# Mutating a minibinder against a bacterial short-chain dehydrogenase/reductase

The target was a bacterial short-chain dehydrogenase/reductase (SDR).

Target sequence: MAQAAIPFLKEGDAIINTGSIVGLVGHPHQIDYASTKGAIHTFTKSLAAYLGEKKIRVNAVLPGPIWTPLIPGTMLKEDLQQFGDATMLGRPGQPEELAPSYVYFASQDGSYSTGSLLEVTGGMPKTS

Starting binder: MKKFKFEFELYDKEKKRTKRVLIIAPEPSKNSDEYAEFLDELLPAIAKYSRKRYNIKLIRIEEIEQ

Co-folded model of the target and the binder:
Amino acid sequence: MAQAAIPFLKEGDAIINTGSIVGLVGHPHQIDYASTKGAIHTFTKSLAAYLGEKKIRVNAVLPGPIWTPLIPGTMLKEDLQQFGDATMLGRPGQPEELAPSYVYFASQDGSYSTGSLLEVTGGMPKTS
Amino acid sequence: MKKFKFEFELYDKEKKRTKRVLIIAPEPSKNSDEYAEFLDELLPAIAKYSRKRYNIKLIRIEEIEQ
């Protein structure tokens, strides 16, 4: 999978995966999705270790609740009214609030970051 | 399980250097909500945010086999 792309990468290149906060904390109604995202998080760390000697950085952005035009059409009305309320910031984020994290990981600004899972979530409590 | 690789070229206007960036959007298909949100919302936001210092160019979208 990602190993098939390795021959095209050189020093200074970067890989950015998209995880999710539910891959860290789980979700009782998104069991398969959360498991898939958890696998991506572990994969990110493993691939970063593997590619470190080639100076290729591998990181992941882990979004919390992000408001998009698709959200109103994909959720029950009651759930829409509470979307993002559980975050420490008390609101969902916008796509524009994720973008800087991708640019940070992609650019020289993130040159010392590899194997990192960056939560961009509005503050999601981590529970057992 | 299907995954999609989004390959970008990022040109640093200050350093006049180009680098390749891969963003891997996990599954399931081109019609999934996550894939559509990535194309329609996140990518434009990344491009808009980056424009001050970088030119970003989508090179290709590729389905990845496991």

All structures and changes in binding described here were predicted computationally, and none was confirmed by measurement.

## Round 1: E41S

The binder's helix residue E41 lay against target T68, P69 and P95. Replacing it with serine left computed binding about the same, and the starting design was kept. S41 reached only target P95, which suggests that the glutamate's other contacts contributed little on balance.

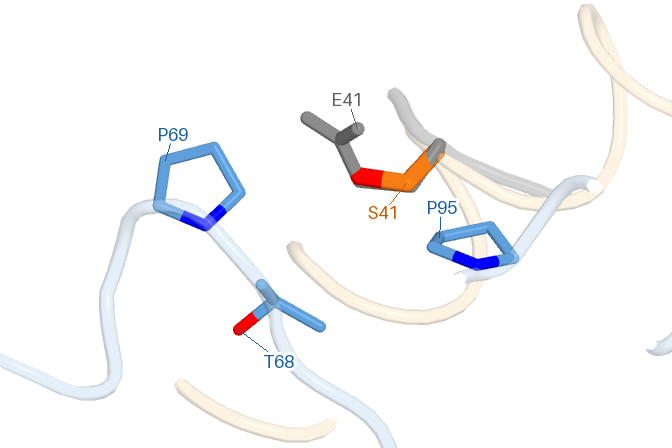
E41S beside target T68, P69 and P95, with the old side chain gray, the new one orange and target residues blue. In every panel, a dashed line is a polar contact in that particular model; the text goes by what most predictions agree on, which may be fewer bonds.

## Round 2: K19E + A36Q + A45L

On the binder's second strand, K19 hydrogen-bonded to the backbone of target G12, near the target's similarly charged R57. In the helix, A36 grazed target L70, and A45 touched target P95 and E96.

The combination was predicted to impair binding and was dropped. No reliable pose emerged, so contacts could not explain the result or single out a mutation.

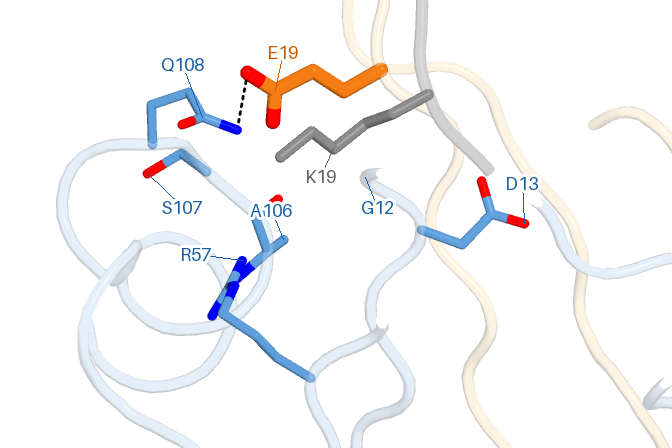
K19E with target G12, D13, R57 and A106 to Q108.

## Round 3: E34Q

Binder E34, in the helix, formed a salt bridge with target K37. With glutamine there, computed binding went up, making this the best design so far.

Q34 hydrogen-bonded to the backbone of target I21, and binder R20 gained contacts with target L9 and D13. A neutral amide is easier to shield from water than a carboxylate, which may have outweighed the lost salt bridge.

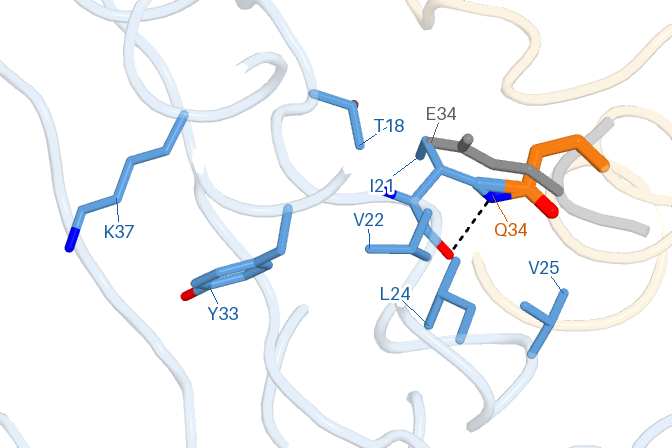
E34Q among target residues including I21, Y33 and K37.

## Round 4: K30Y + R53K

Both positions sat in binder loops: K30 had no consistent partner, and R53 just reached target D109. Computed binding fell, and neither mutation was kept.

Y30 met target Q30, but K53 made no lasting contact, and binder R20 left target L9. Those losses may have mattered more than the gains, though the two mutations were not separated.

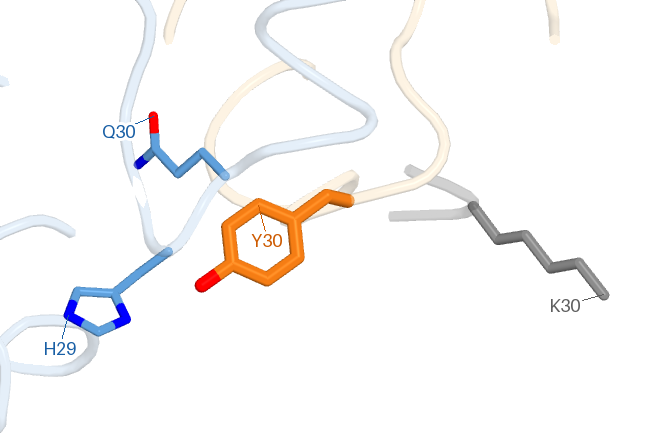
K30Y near target H29 and Q30, with the old binder overlaid on the new pose.

## Round 5: K5R + E41H + I46M

K5, on the binder's first strand, brushed target A5. In the helix, E41 touched target T68, P69 and P95, while I46 rested on target A99 and Y102. The set was predicted to improve binding, and all three joined E34Q in the best design so far.

R5 stayed marginal, H41 retained target P69 and P95, and M46 added target V103. Flexible methionine may have filled this hydrophobic patch better, but its share of the gain was not isolated.

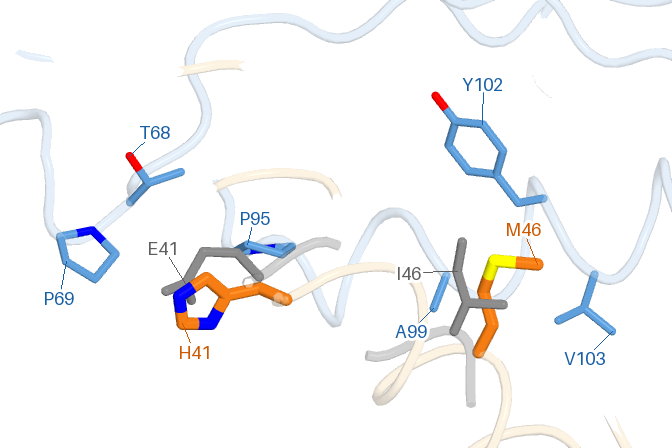
I46M and E41H with target T68, P69, P95, A99, Y102 and V103.

## Round 6: Y35M + S50G

In the binder's helix, Y35 touched and hydrogen-bonded to target T18, and S50 contacted target V103. Computed binding rose, and both mutations were carried forward.

M35 settled against target L24, while G50 had no steady partner. Trading a polar aromatic for an adaptable nonpolar chain may have suited that leucine, although either mutation could have been responsible.

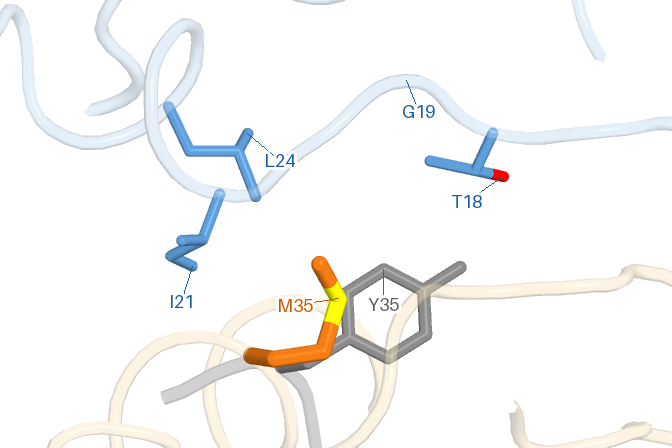
Y35M with target T18, G19, I21 and L24.

## Round 7: R20G

R20, on the binder's second strand, leaned on target F8 and made backbone hydrogen bonds to target D13 and A14. Glycine was predicted to impair binding severely and was discarded.

G20 held none of these contacts, and binder L22 lost its own backbone bond to target A14. Glycine is flexible and a poor strand former, so it probably loosened the pairing between binder and target strands.

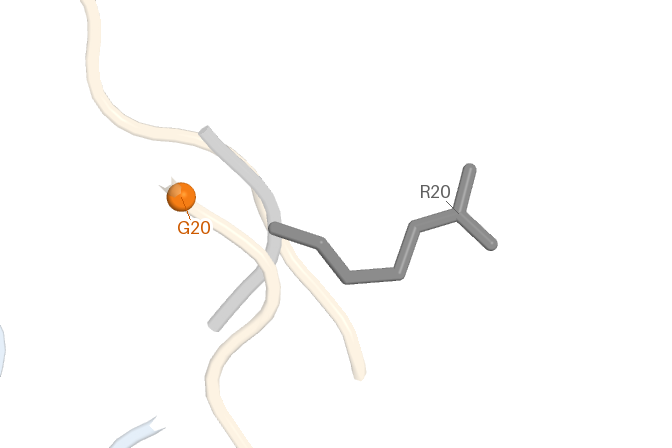
R20G, with the old binder overlaid on the new pose and no target residue close enough to draw.

## Round 8: Y49L

The binder's helix residue Y49 covered target P100 and V103. Leucine sent computed binding sharply down, so tyrosine stayed.

L49 still touched both residues and added target A99, so the contacts did not readily explain the drop. Perhaps a flat ring fitted the proline better than a branched chain did.

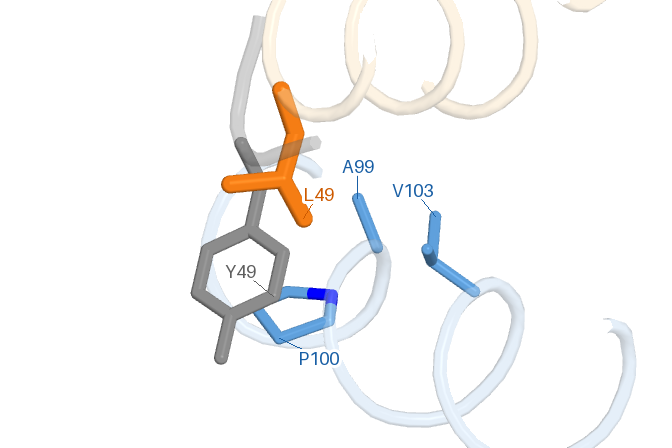
Y49L with target A99, P100 and V103.

## Round 9: M46F + E65K

Binder M46 lay across target A99, Y102 and V103, while E65, in the binder's tail, skimmed target M1. Computed binding dropped far below that of the best design so far, and the pair was rejected.

F46 lost target A99, K65 had no stable contact, and binder Y54 lost a hydrogen bond to target D109. A rigid ring may have fitted poorly where isoleucine and methionine had been accommodated, but E65K could also have contributed.

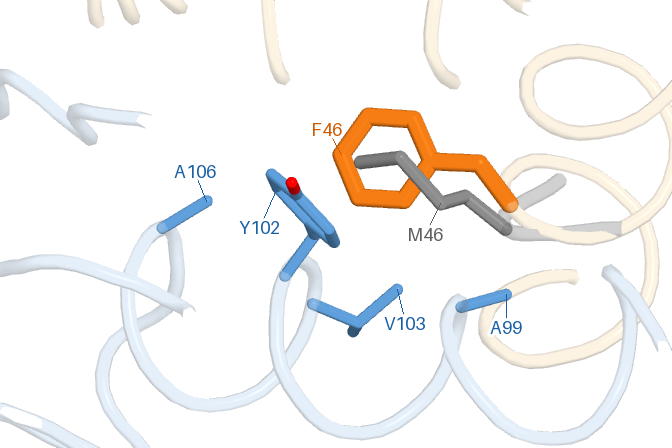
M46F with target A99, Y102, V103 and A106.

## Round 10: K3D + R20E + A25P

K3, on the binder's first strand, had no regular partner. On the second, R20 engaged target F8, D13 and A14, and A25 grazed target T18. The trio was predicted to impair binding greatly and was not kept.

D3 only brushed target M1, while E20 and P25 made no lasting contacts. Proline lacks a backbone NH and glutamate reversed a charge, so either could have disturbed the strand pairing.

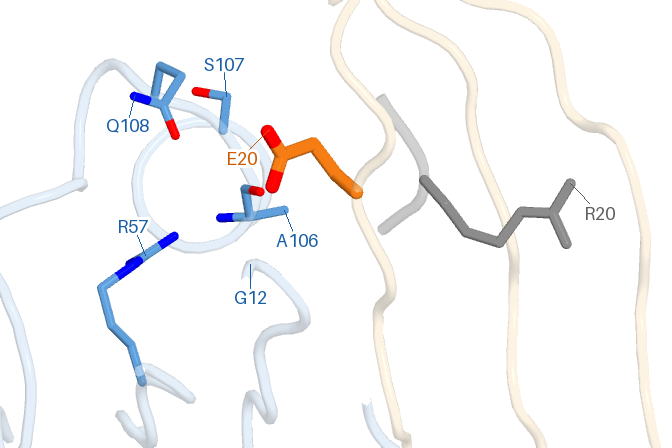
R20E near target G12, R57 and A106 to Q108, with the old binder overlaid on the new pose.

## Round 11: E65Y

The binder's tail residue E65 made only glancing contact with target M1. Tyrosine left computed binding essentially unchanged and was not adopted. Y65 found no steady partner, as might be expected at a peripheral position.

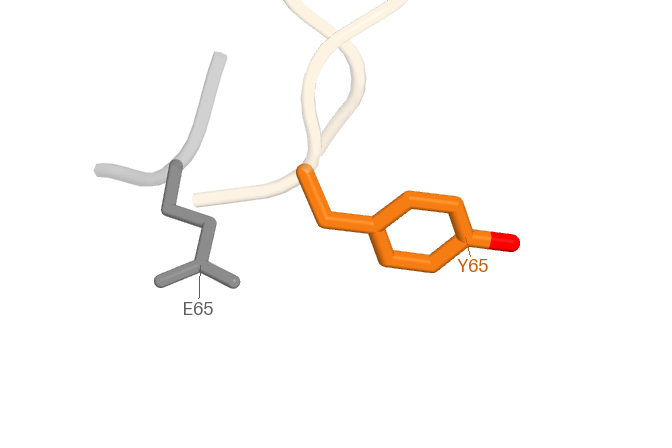
E65Y, with the old binder overlaid on the new pose and no target residue near enough to show.

## Round 12: F38S + R53H + Q66V

The binder's helix residue F38 nestled among target L24, I66 and L98. In its loops, R53 formed a salt bridge with target D109, and Q66 skimmed target M1. Computed binding fell steeply, and the set was discarded.

V66 rested on target M1, but S38 and H53 disengaged, the pose shifted, and binder E37 lost target T68 and P69. Removing a hydrophobic anchor and a salt bridge together was the likely cause.

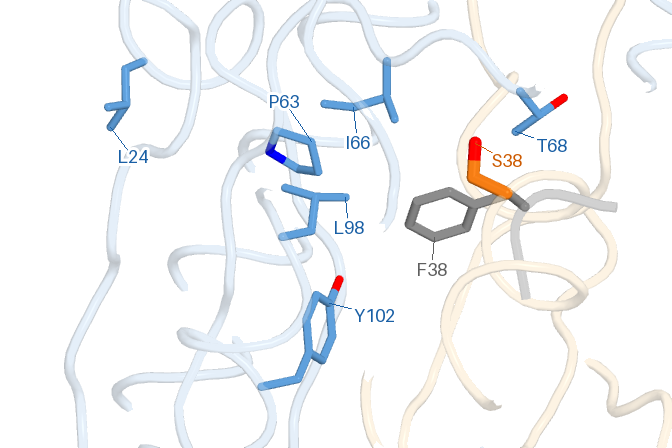
F38S among target residues including L24, I66 and L98.

## Round 13: A45V

Binder A45, in the helix, sat against target E96. Valine was predicted to impair binding, so alanine remained.

V45 touched target P95, E96 and A99, but binder Q34 lost a hydrogen bond to target T74, and binder E37 left target P69. The extra bulk may have nudged the helix away, and valine also favors helices less than alanine does.

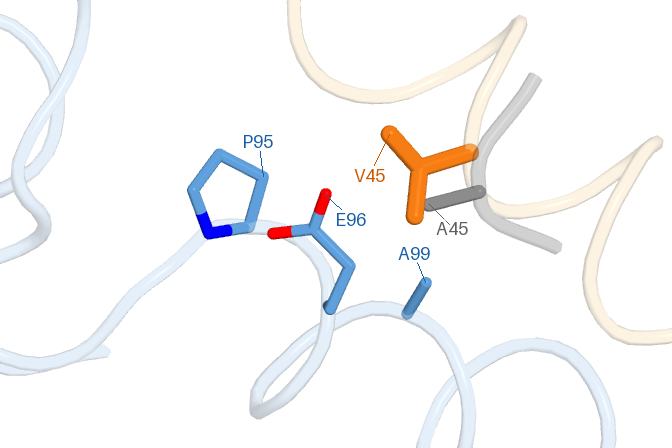
A45V with target P95, E96 and A99.

## Round 14: L10N + F38M + A45N

L10, on the binder's first strand, contacted target A106 and S107. In the helix, F38 met target L24, I66 and L98, and A45 met target E96. Computed binding went down heavily, and all three mutations were dropped.

There was no dependable pose to interpret. Making two nonpolar contact residues polar while removing a ring was plausibly too disruptive.

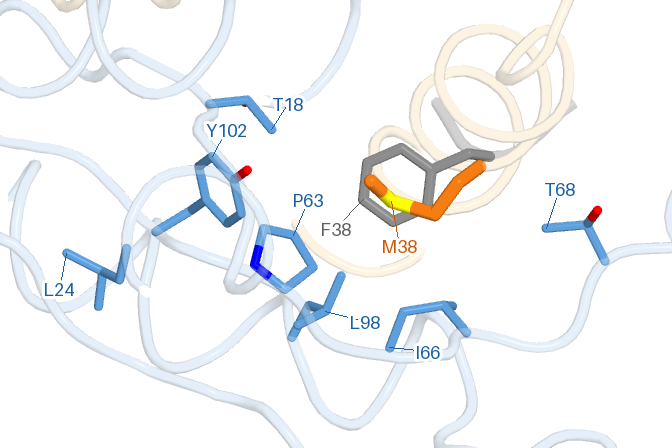
F38M with target residues including L24, I66, L98 and Y102.

## Round 15: Q34E

Binder Q34, by now hydrogen-bonded to target T74, was returned to glutamate. The reversal was predicted to impair binding, and glutamine stayed.

E34 merely grazed target L70 without regaining its salt bridge, and binder E37 lost a hydrogen bond to the backbone of target L70. Together with round 3, this suggested that the neutral amide mattered more than any particular partner.

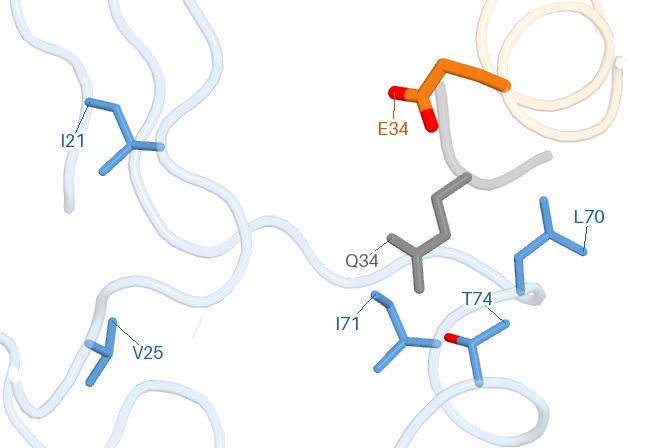
Q34E with target I21, V25, L70, I71 and T74.

## Round 16: I23F

I23, on the binder's second strand, pressed against target I16 and Y102. Computed binding declined with phenylalanine, and isoleucine was retained.

F23 kept both partners, while binder V21 moved from target A14 to I16 and binder Q34 lost its bond to target T74. The ring may have crowded an already filled site.

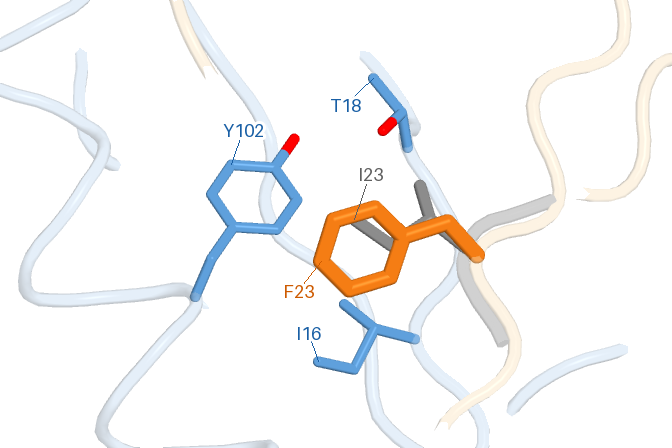
I23F with target I16, T18 and Y102.

## Round 17: A25F

Further along that binder strand, A25 scarcely reached target T18. Phenylalanine was predicted to improve binding and was kept.

F25 lay against target T18 and Y102. Binder I24 gained a backbone hydrogen bond to target T18, which binder P26 now touched too. The ring probably filled spare room and steadied the strand, outweighing losses such as the bond from binder Q34 to target T74.

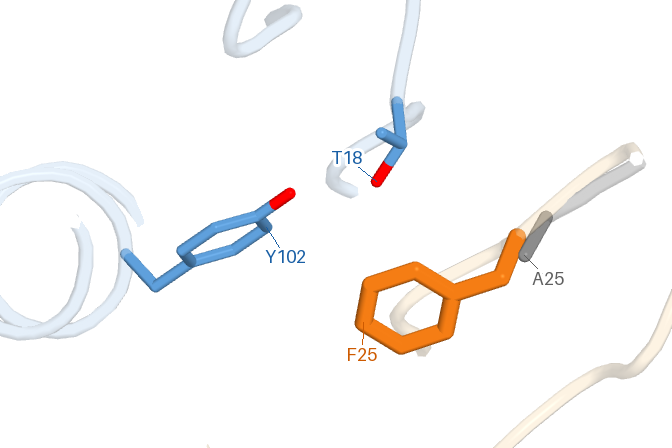
A25F with target T18 and Y102.

## The final design

The overall best design came from round 17 and carried K5R + A25F + E34Q + Y35M + E41H + I46M + S50G. Its predicted binding was far better than that of the starting design.

Final binder: MKKFRFEFELYDKEKKRTKRVLIIFPEPSKNSDQMAEFLDHLLPAMAKYGRKRYNIKLIRIEEIEQ

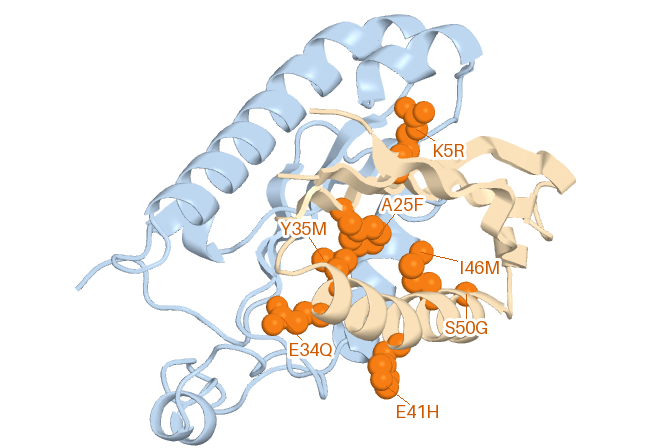
The final complex, with the target pale blue, the binder pale orange and side chains that differ from the start as orange spheres.

## What this target wants from a binder

The predictions favored a binder strand, residues 20 to 24, paired backbone to backbone with target A14, I16 and T18. They preferred arginine over glycine at 20, isoleucine over phenylalanine at 23, and phenylalanine over alanine at 25. The same ring thus helped where there seemed to be room and hurt two residues away.

Along the binder's helix, they favored hydrophobic side chains facing target P95 to V103: a large anchor at F38, leucine at 42, small alanine at 45, flexible methionine at 46 and an aromatic ring at Y49. Glutamine was preferred to glutamate at 34. Beyond the helix, binder R53 and Y54 supplied polar contacts to target D109. The evidence for positions 38, 46 and 53 came from combined mutations, and that for 42 and 54 from modelled contacts alone.

The predictions argued against loosening the paired strand, enlarging binder positions 23 or 45, and removing the aromatic at 49 or, less certainly, at 38. Touching more target residues was not enough, since both Y49L and A45V did so while computed binding went down.